# Designing a minibinder against a Planctomycetaceae putative restriction endonuclease domain

How can a small helical protein cover exposed hydrophobic side chains while also satisfying the charged, polar loops beside them? That is the problem posed by this site on a putative restriction endonuclease domain-containing protein from Planctomycetaceae.

Target sequence: MIQQAMTAEEFSLKRSDLPDAGQWAELVRGVPVTLQPPDLEHGTIVLNLSKAFSAYVHTEMNGYPCFDLGLKLESSPDTILYPAISYFTEGERFSEMDNDYTDSTPTVVVDLATTGDRRAGISERISLYLKTGVQSVWIADPNARTIHILRKTNHSAIRLDENDILNGAPDLQGFRIKVAQIFADPDWA

Starting 64-residue minibinder: MEFQDLSRKERRIGFELIHEFLFNIYKKGKSPKDISDEDIEEGLQSLSPEKQELFKKFLGFFLR

Here is the predicted structure of the unmutated complex.
């Protein structure tokens, strides 16, 4: 007999009853899990990547990024994770704007090993993204100032340091950014 | 930093607004450095007051 687990719908309805109004809560196999709020380094990385993605979307005229969008990765019991960035290369542009979460699978997920809880859980998150169909997972680690790229089709992870170029090919053909720029303080800060 | 104080929902909405705006700027053949006051006013049109505030915050994050 399966123990009663919270569904995605119940999670959405009851989120405000969670610690910190569930702002940074996820649903893991029917159990709500509260993460620490993002820190400054999380925000820096997301803003730098967002700027690069904005330019990329225009150049390639293909796909779009979503930020802090829930991905429903398992059902019965339900799992919803909220990676920092999900990049979709299929579907109608901005179709996810009004949804808290989606059943659609992004092509690339970017997640951040920033706070201790996020860092500790990163391996399980990577495995789940790849298992469900994500083609490439990018992990930013501000302590090491590295990017790891893990692809569904390859066993080997690629490790990039500040002097390297993050190349999104083949999943995001044409996307390039120097790793140092991902961790840099924004010009406007 | 003000960005780090935003809720998850505020991040979502703000990024969506600025990315749609920038996409339209690029469609005009302009780059972010060439955004005019008229472009910003056009981007503010039909947004609720709450979305206008988020749009202005994100414009500052992206273009300052």
């Amino acid at each position: 007999m399966i123990q009663q687990a919270m569904t995605a719908e119940e999670f959405s309805l009851k989120r405000s009853d969670l610690p910190d109004a569930g702002q940074w809560a996820e649903l893991v196999r029917g159990v709500p899990v509260t993460l620490q709020p993002p820190d400054l380094e999380h925000g820096t990385i997301v803003l730098n990547l967002s700027k690069a993605f904005s330019a990329y979307v225009h150049t390639e005229m293909n796909g779009y990024p979503c930020f802090d969008l829930g991905l429903k990765l398992e059902s019965s019991p339900d799992t919803i994770l909220y990676p920092a960035i999900s990049y979709f290369t299929e579907g109608e542009r901005f179709s996810e704007m009004d949804n808290d979460y989606t059943d659609s699978t992004p092509t690339v997920v970017v997640d951040l090993a920033t706070t201790g809880d996020r860092r500790a859980g990163i391996s399980e998150r990577i495995s789940l993204y790849l298992k469900t169909g994500v083609q490439s997972v990018w992990i930013a680690d501000p302590n090491a100032r590295t990017i790891h790229i893990l692809r569904k089709t390859n066993h080997s992870a690629i490790r990039l340091d500040e002097n390297d170029i993050l190349n999104g090919a083949p999943d995001l053909q044409g996307f390039r950014i120097k790793v140092a720029q991902i961790f840099a303080d924004p010009d406007w800060a | 930093m003000e960005f780090q104080d935003l809720s998850r929902k505020e991040r979502r909405i703000g990024f969506e607004l600025i990315h749609e705006f920038l996409f339209n700027i690029y469609k005009k053949g302009k780059s972010p450095k060439d955004i005019s006051d008229e472009d910003i006013e056009e981007g503010l049109q039909s947004l609720s007051p709450e979305k206008q505030e988020l749009f202005k915050k994100f414009l500052g994050f992206f273009l300052r």

None of these binders has been made or tested, and all structures and binding effects are computed predictions. Each variant is built from the running best, initially the starting design, and compared with it.

1. What does Arg8→Pro do in the binder's first helix? Predicted affinity is lower, and the starting design stays. Arginine hydrogen-bonds to the backbone of target Gln23 and lies against Trp24, Asp68 and Tyr82. Proline loses the hydrogen bond and Tyr82, and the binder shifts. Those losses probably outweigh any relief from removing a positive charge near target Arg15.

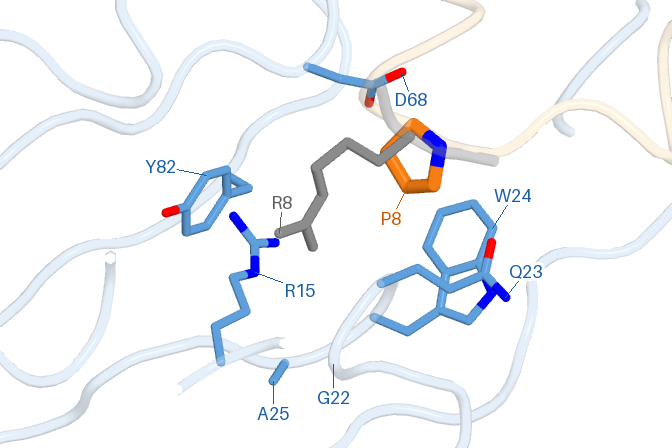
Arg8→Pro, with the old side chain in gray, the new one in orange, and target residues including Arg15, Gln23, Trp24 and Tyr82 in blue. Throughout, dashed lines are the polar contacts of just the one model drawn; the text counts only contacts that most of the models share.

2. How does Arg12→Leu + Tyr26→Phe fare? Predicted affinity is far lower, and the pair is dropped. The variant cannot be placed reliably on the target. Leucine cannot reproduce arginine's hydrogen bonds to the backbone of target Phe67, Met97 and Asn99, a plausible cause, although the hydroxyl lost near target Ala55 and His58 may also matter.

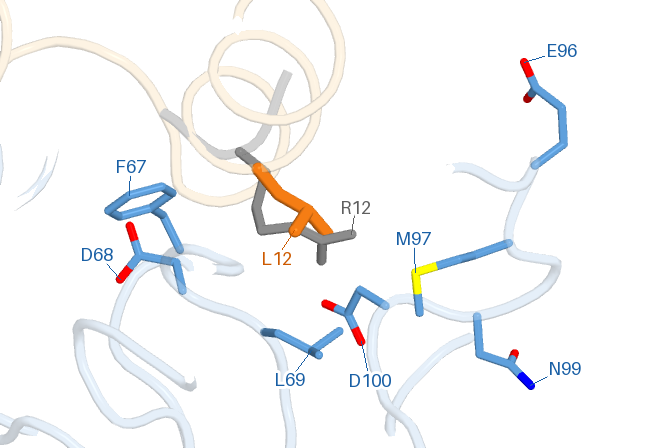
Arg12→Leu beside target Phe67, Met97, Asn99 and Asp100.

3. What follows from Phe3→Tyr in the binder's opening loop? Predicted affinity is higher, making this the running best. Phenylalanine touches only target Gly43, whereas tyrosine also reaches Asp39 and Leu40. A ring with a polar tip seems to suit this border between hydrophobic and charged surface.

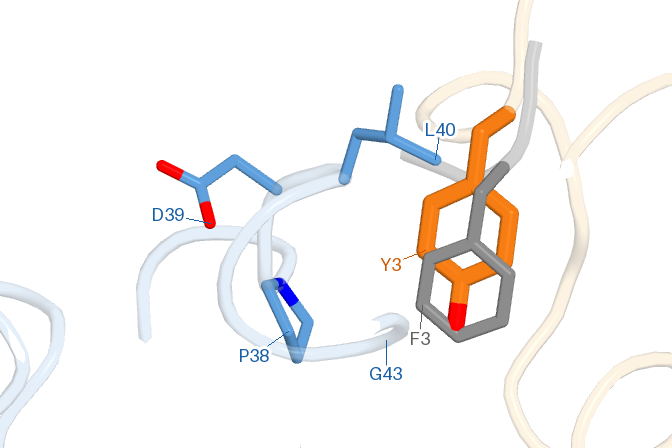
Phe3→Tyr near target Asp39, Leu40 and Gly43, with the old binder laid onto the new pose.

4. Does Lys51→Arg + Phe62→Leu make a difference? Predicted affinity is about the same, so the running best stands. Binder position 51, in the third helix, makes no lasting contact either way. In the binder's closing loop, leucine keeps target Gly43 and Leu47 but gives up Leu40, Thr44 and Pro186. The contacts do not explain why this is tolerated.

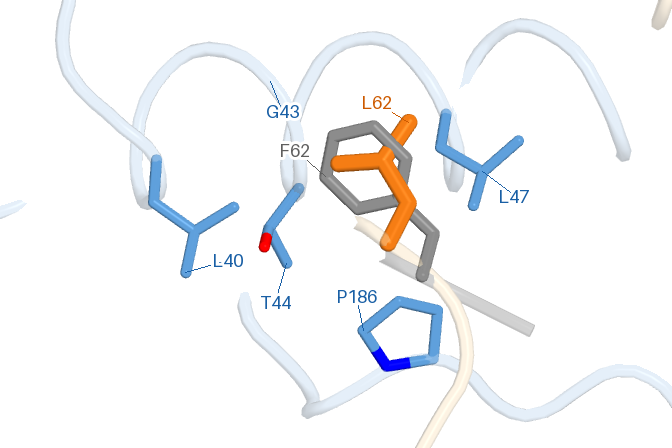
Phe62→Leu among target Leu40, Gly43, Thr44, Leu47 and Pro186.

5. What comes of Arg8→Glu + Leu22→Lys + Tyr26→Arg? The variant has far lower predicted affinity and is set aside. No dependable binding arrangement emerges. Glutamate could repel target Asp68, lysine could repel target Lys51, and arginine replaces a ring resting on target Ser54, Ala55 and His58. Any of these first-helix changes could be responsible.

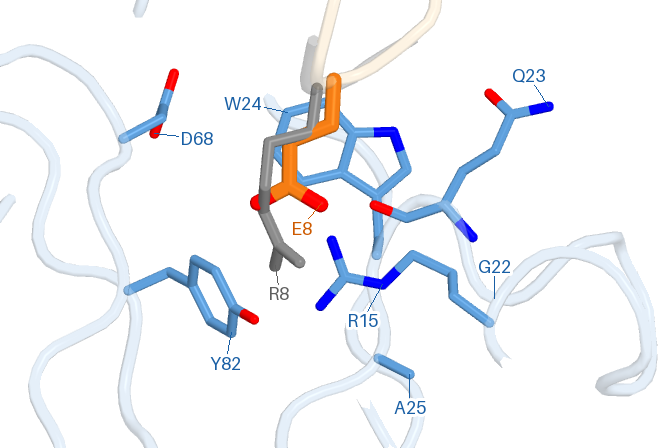
Arg8→Glu near target Arg15, Trp24 and Asp68, with the variant laid onto the earlier design's pose.

6. What about Phe62→Ile? Predicted affinity is lower, so phenylalanine stays. Of the ring's target partners, isoleucine retains only Gly43 and Leu47. Leucine keeps the same ones in variant 4 without a net penalty, so shape may matter: isoleucine branches next to the backbone and may fit less comfortably.

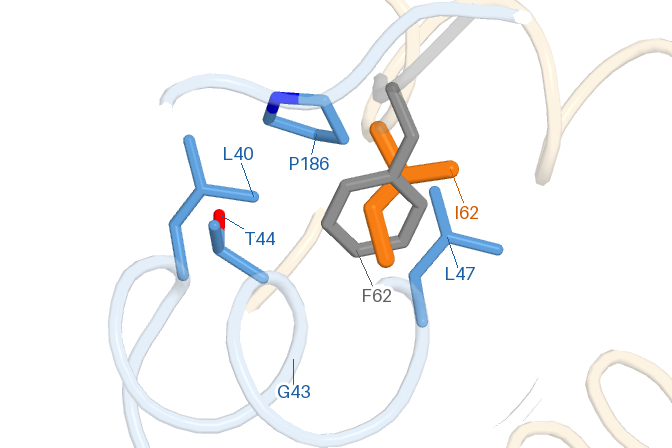
Phe62→Ile among target Leu40, Gly43, Thr44, Leu47 and Pro186.

7. Where does Tyr3→Ile + Ile35→Tyr lead? It leads to far lower predicted affinity, and neither loop change is kept. Binder position 3 leaves target Asp39, Leu40 and Gly43 for Leu47, while position 35 loses target Trp188. Binder Arg11 and Arg12 also lose hydrogen bonds to the target backbone, suggesting a wider disturbance that cannot be assigned to either change.

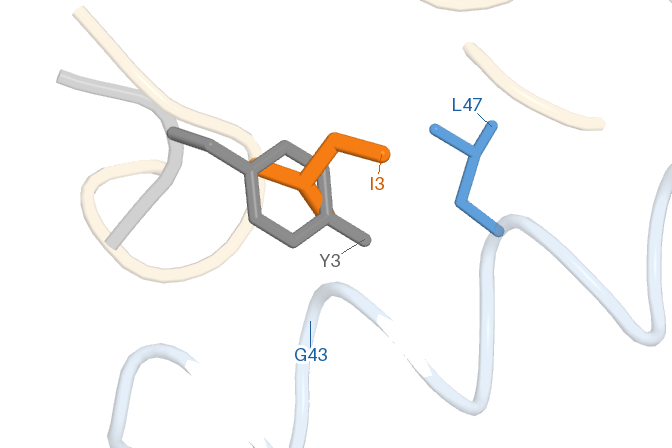
Tyr3→Ile near target Gly43 and Leu47, with the old binder laid onto the new pose.

8. How does Phe23→Val + Lys51→Arg compare? Predicted affinity is higher, and both changes join the running best. In the first helix, valine trades the ring's contacts with target Val57 and His58 for Ser54, while binder His19 gains target Val57. The smaller residue may let the helix settle better. Binder Arg51 has no steady target partner here, but a contribution cannot be excluded.

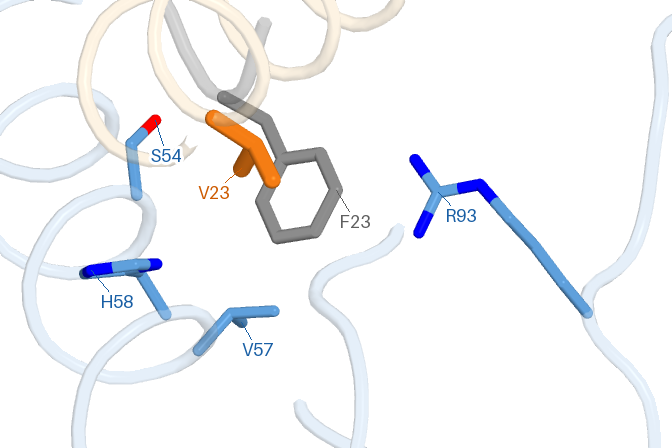
Phe23→Val beside target Ser54, Val57, His58 and Arg93.

9. What is the effect of Lys9→Arg + Glu20→Asp + Leu63→Lys? Together they give higher predicted affinity, and all are carried forward. On the binder's first helix, Arg9 gains a salt bridge to target Glu96, and Asp20 preserves one to target Arg93. In its closing loop, Lys63 largely gives up leucine's packing against target Asp187 and Trp188, while neighbouring Phe62 gains a backbone-to-backbone hydrogen bond with Trp188. Better seating of that loop may contribute.

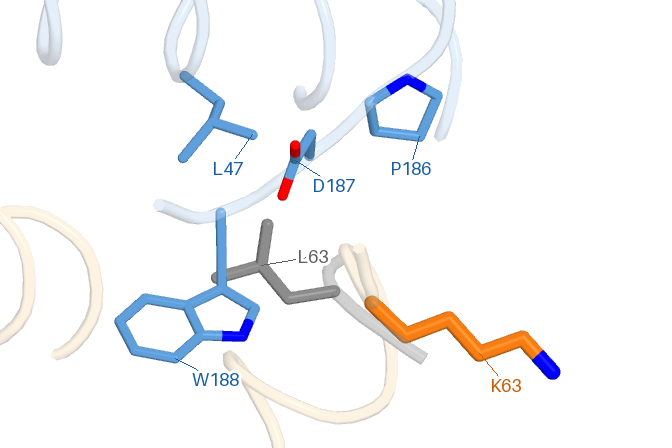
Leu63→Lys near target Leu47, Pro186, Asp187 and Trp188.

10. What happens with Arg9→Val? Predicted affinity is essentially unchanged, and arginine stays. Valine loses the salt bridge to target Glu96 and finds no replacement. That bridge therefore seems dispensable, perhaps because water competes well for both charges, and is unlikely to explain the previous gain alone.

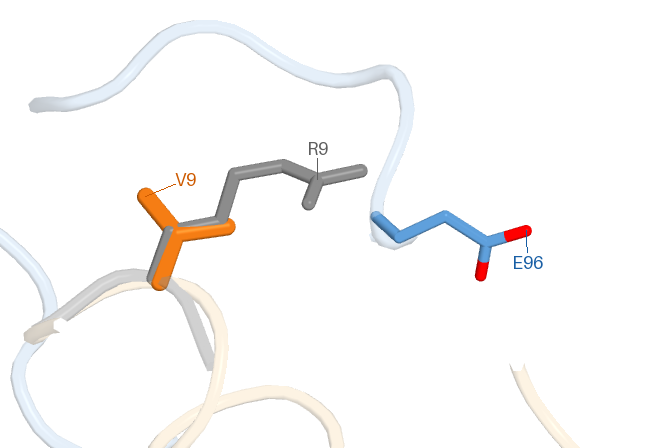
Arg9→Val with target Glu96.

11. How does the design respond to Arg8→Trp? Predicted affinity holds about level, so the change is not adopted. Tryptophan keeps target Trp24 and Tyr82, lies against Arg15 without charge repulsion, and uses its own backbone to hydrogen-bond to Gln23. Set beside proline, this suggests that reach and hydrogen bonding matter more here than positive charge.

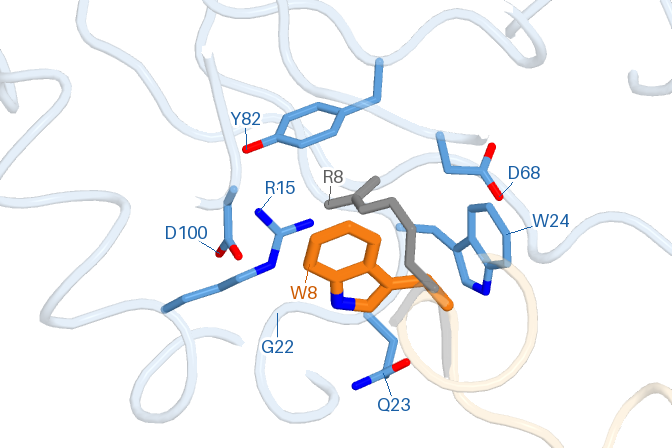
Arg8→Trp among target Arg15, Gln23, Trp24 and Tyr82.

12. And Arg8→Trp + His19→Tyr? Predicted affinity is again similar, leaving the running best in place. Tryptophan behaves as before. Midway along the first helix, tyrosine loses histidine's hydrogen bond to target Ser54 and swaps Val57 for Phe53, but still covers Ser54, Pro65 and Phe67. Ring packing apparently suffices without that bond.

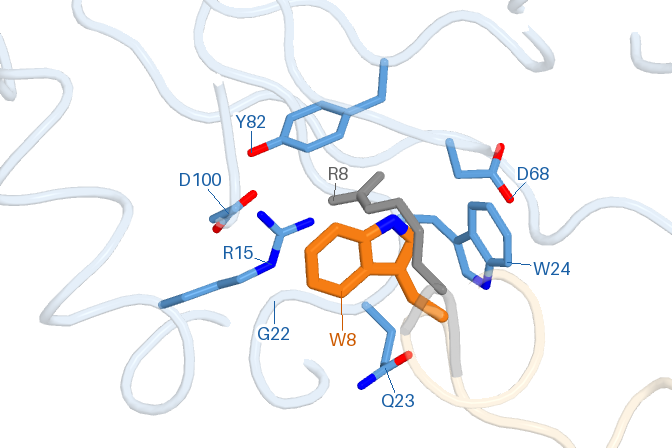
Arg8→Trp in the paired variant, near target Arg15, Trp24, Tyr82 and Asp100.

13. What does Phe15→Ser + Leu22→Met do? Predicted affinity is far lower, and both first-helix changes are discarded. Phenylalanine spans target Gly43, Val46, Leu47 and Phe67, while small, polar serine reaches only Phe67. Methionine keeps target Lys51 and adds Trp188. Uncovering the hydrophobic patch is thus the likelier cause, though no variant isolates it.

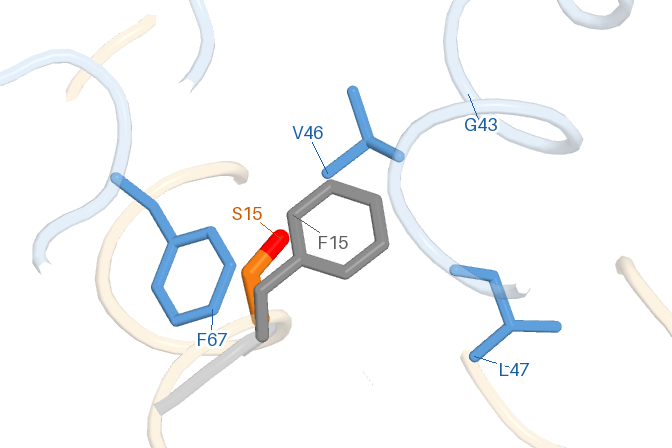
Phe15→Ser facing target Gly43, Val46, Leu47 and Phe67.

14. Does Tyr26→Leu alter the picture? Predicted affinity scarcely moves, and tyrosine is retained. Leucine still meets target His58 but no longer Ser54 or Ala55, so the ring's extra coverage appears to add little.

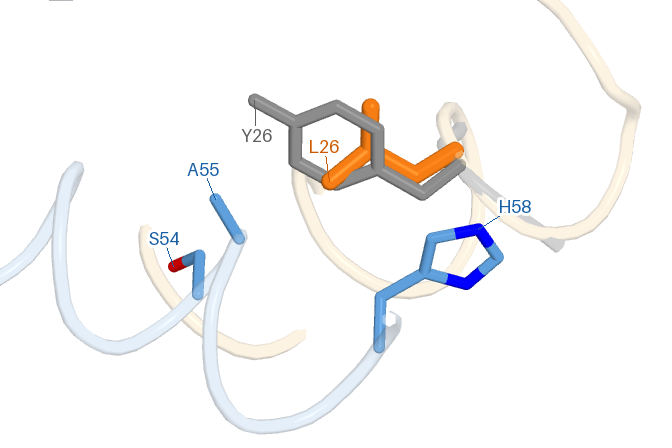
Tyr26→Leu beside target Ser54, Ala55 and His58.

15. What results from Ser7→Thr + Phe62→Ile? The pair has lower predicted affinity and is not kept. In the opening loop, threonine rests against target Gln23, which serine only grazes. Isoleucine loses target Leu40 and Gly43, along with the backbone hydrogen bond to Trp188. Given variant 6, isoleucine is the more probable culprit.

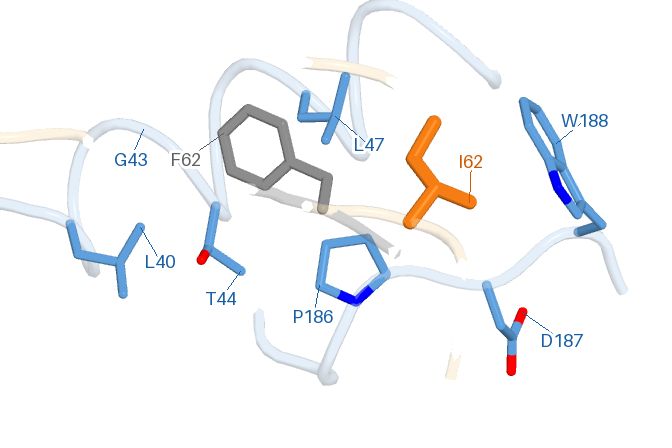
Phe62→Ile near target Leu40, Leu47, Pro186 and Trp188.

16. How does Met1→Val + Phe62→Val turn out? Predicted affinity is lower, and the running best is unchanged. Binder position 1 makes no persistent contact in either form. Valine at 62, like isoleucine, loses target Leu40, Gly43 and the hydrogen bond to Trp188, and it also loses Pro186. This fits the idea that branching next to the backbone is unfavorable here.

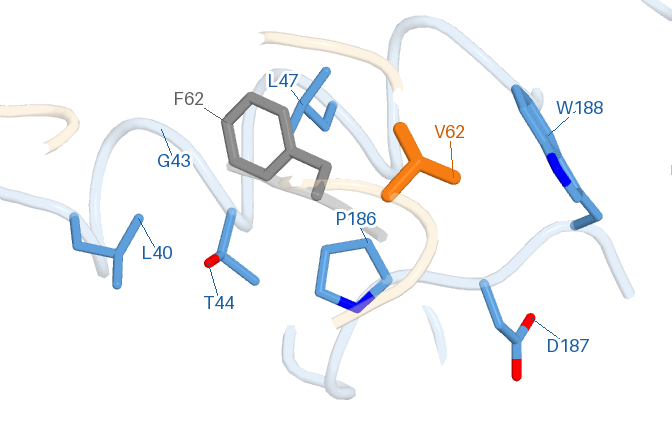
Phe62→Val near target Leu40, Leu47, Asp187 and Trp188.

The overall best is variant 9, with far higher predicted affinity than the start and a confidently modelled interface. It carries Phe3→Tyr + Lys9→Arg + Glu20→Asp + Phe23→Val + Lys51→Arg + Leu63→Lys.

Final sequence: MEYQDLSRRERRIGFELIHDFLVNIYKKGKSPKDISDEDIEEGLQSLSPERQELFKKFLGFFKR

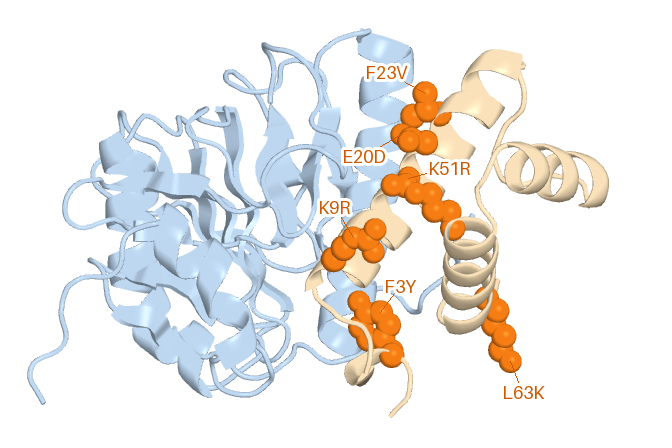
The final complex, with the target in pale blue, the binder in pale orange, and side chains that differ from the start as orange spheres.

The predictions favor a hydrophobic centre with polar contacts around it. Binder Phe15 covers target Val46, Leu47 and Phe67, while binder Phe62 links target Leu40 and Leu47 to Trp188. Around these, the favored binder has tyrosine at 3, a large side chain such as arginine or tryptophan at 8, and arginine at 12, facing target Asp100. Valine at 23, lysine at 63 and aspartate at 20, opposite target Arg93, are supported only in combination with other changes. Binder positions 9, 19 and 26 allow some latitude.

The predictions argue against proline at binder position 8 and isoleucine or, less certainly, valine at 62. On the evidence of combined changes, they also discourage a small polar residue at 15, removing arginine at 12, pairing isoleucine at 3 with tyrosine at 35, and putting an acid at 8 together with positive charges at 22 and 26.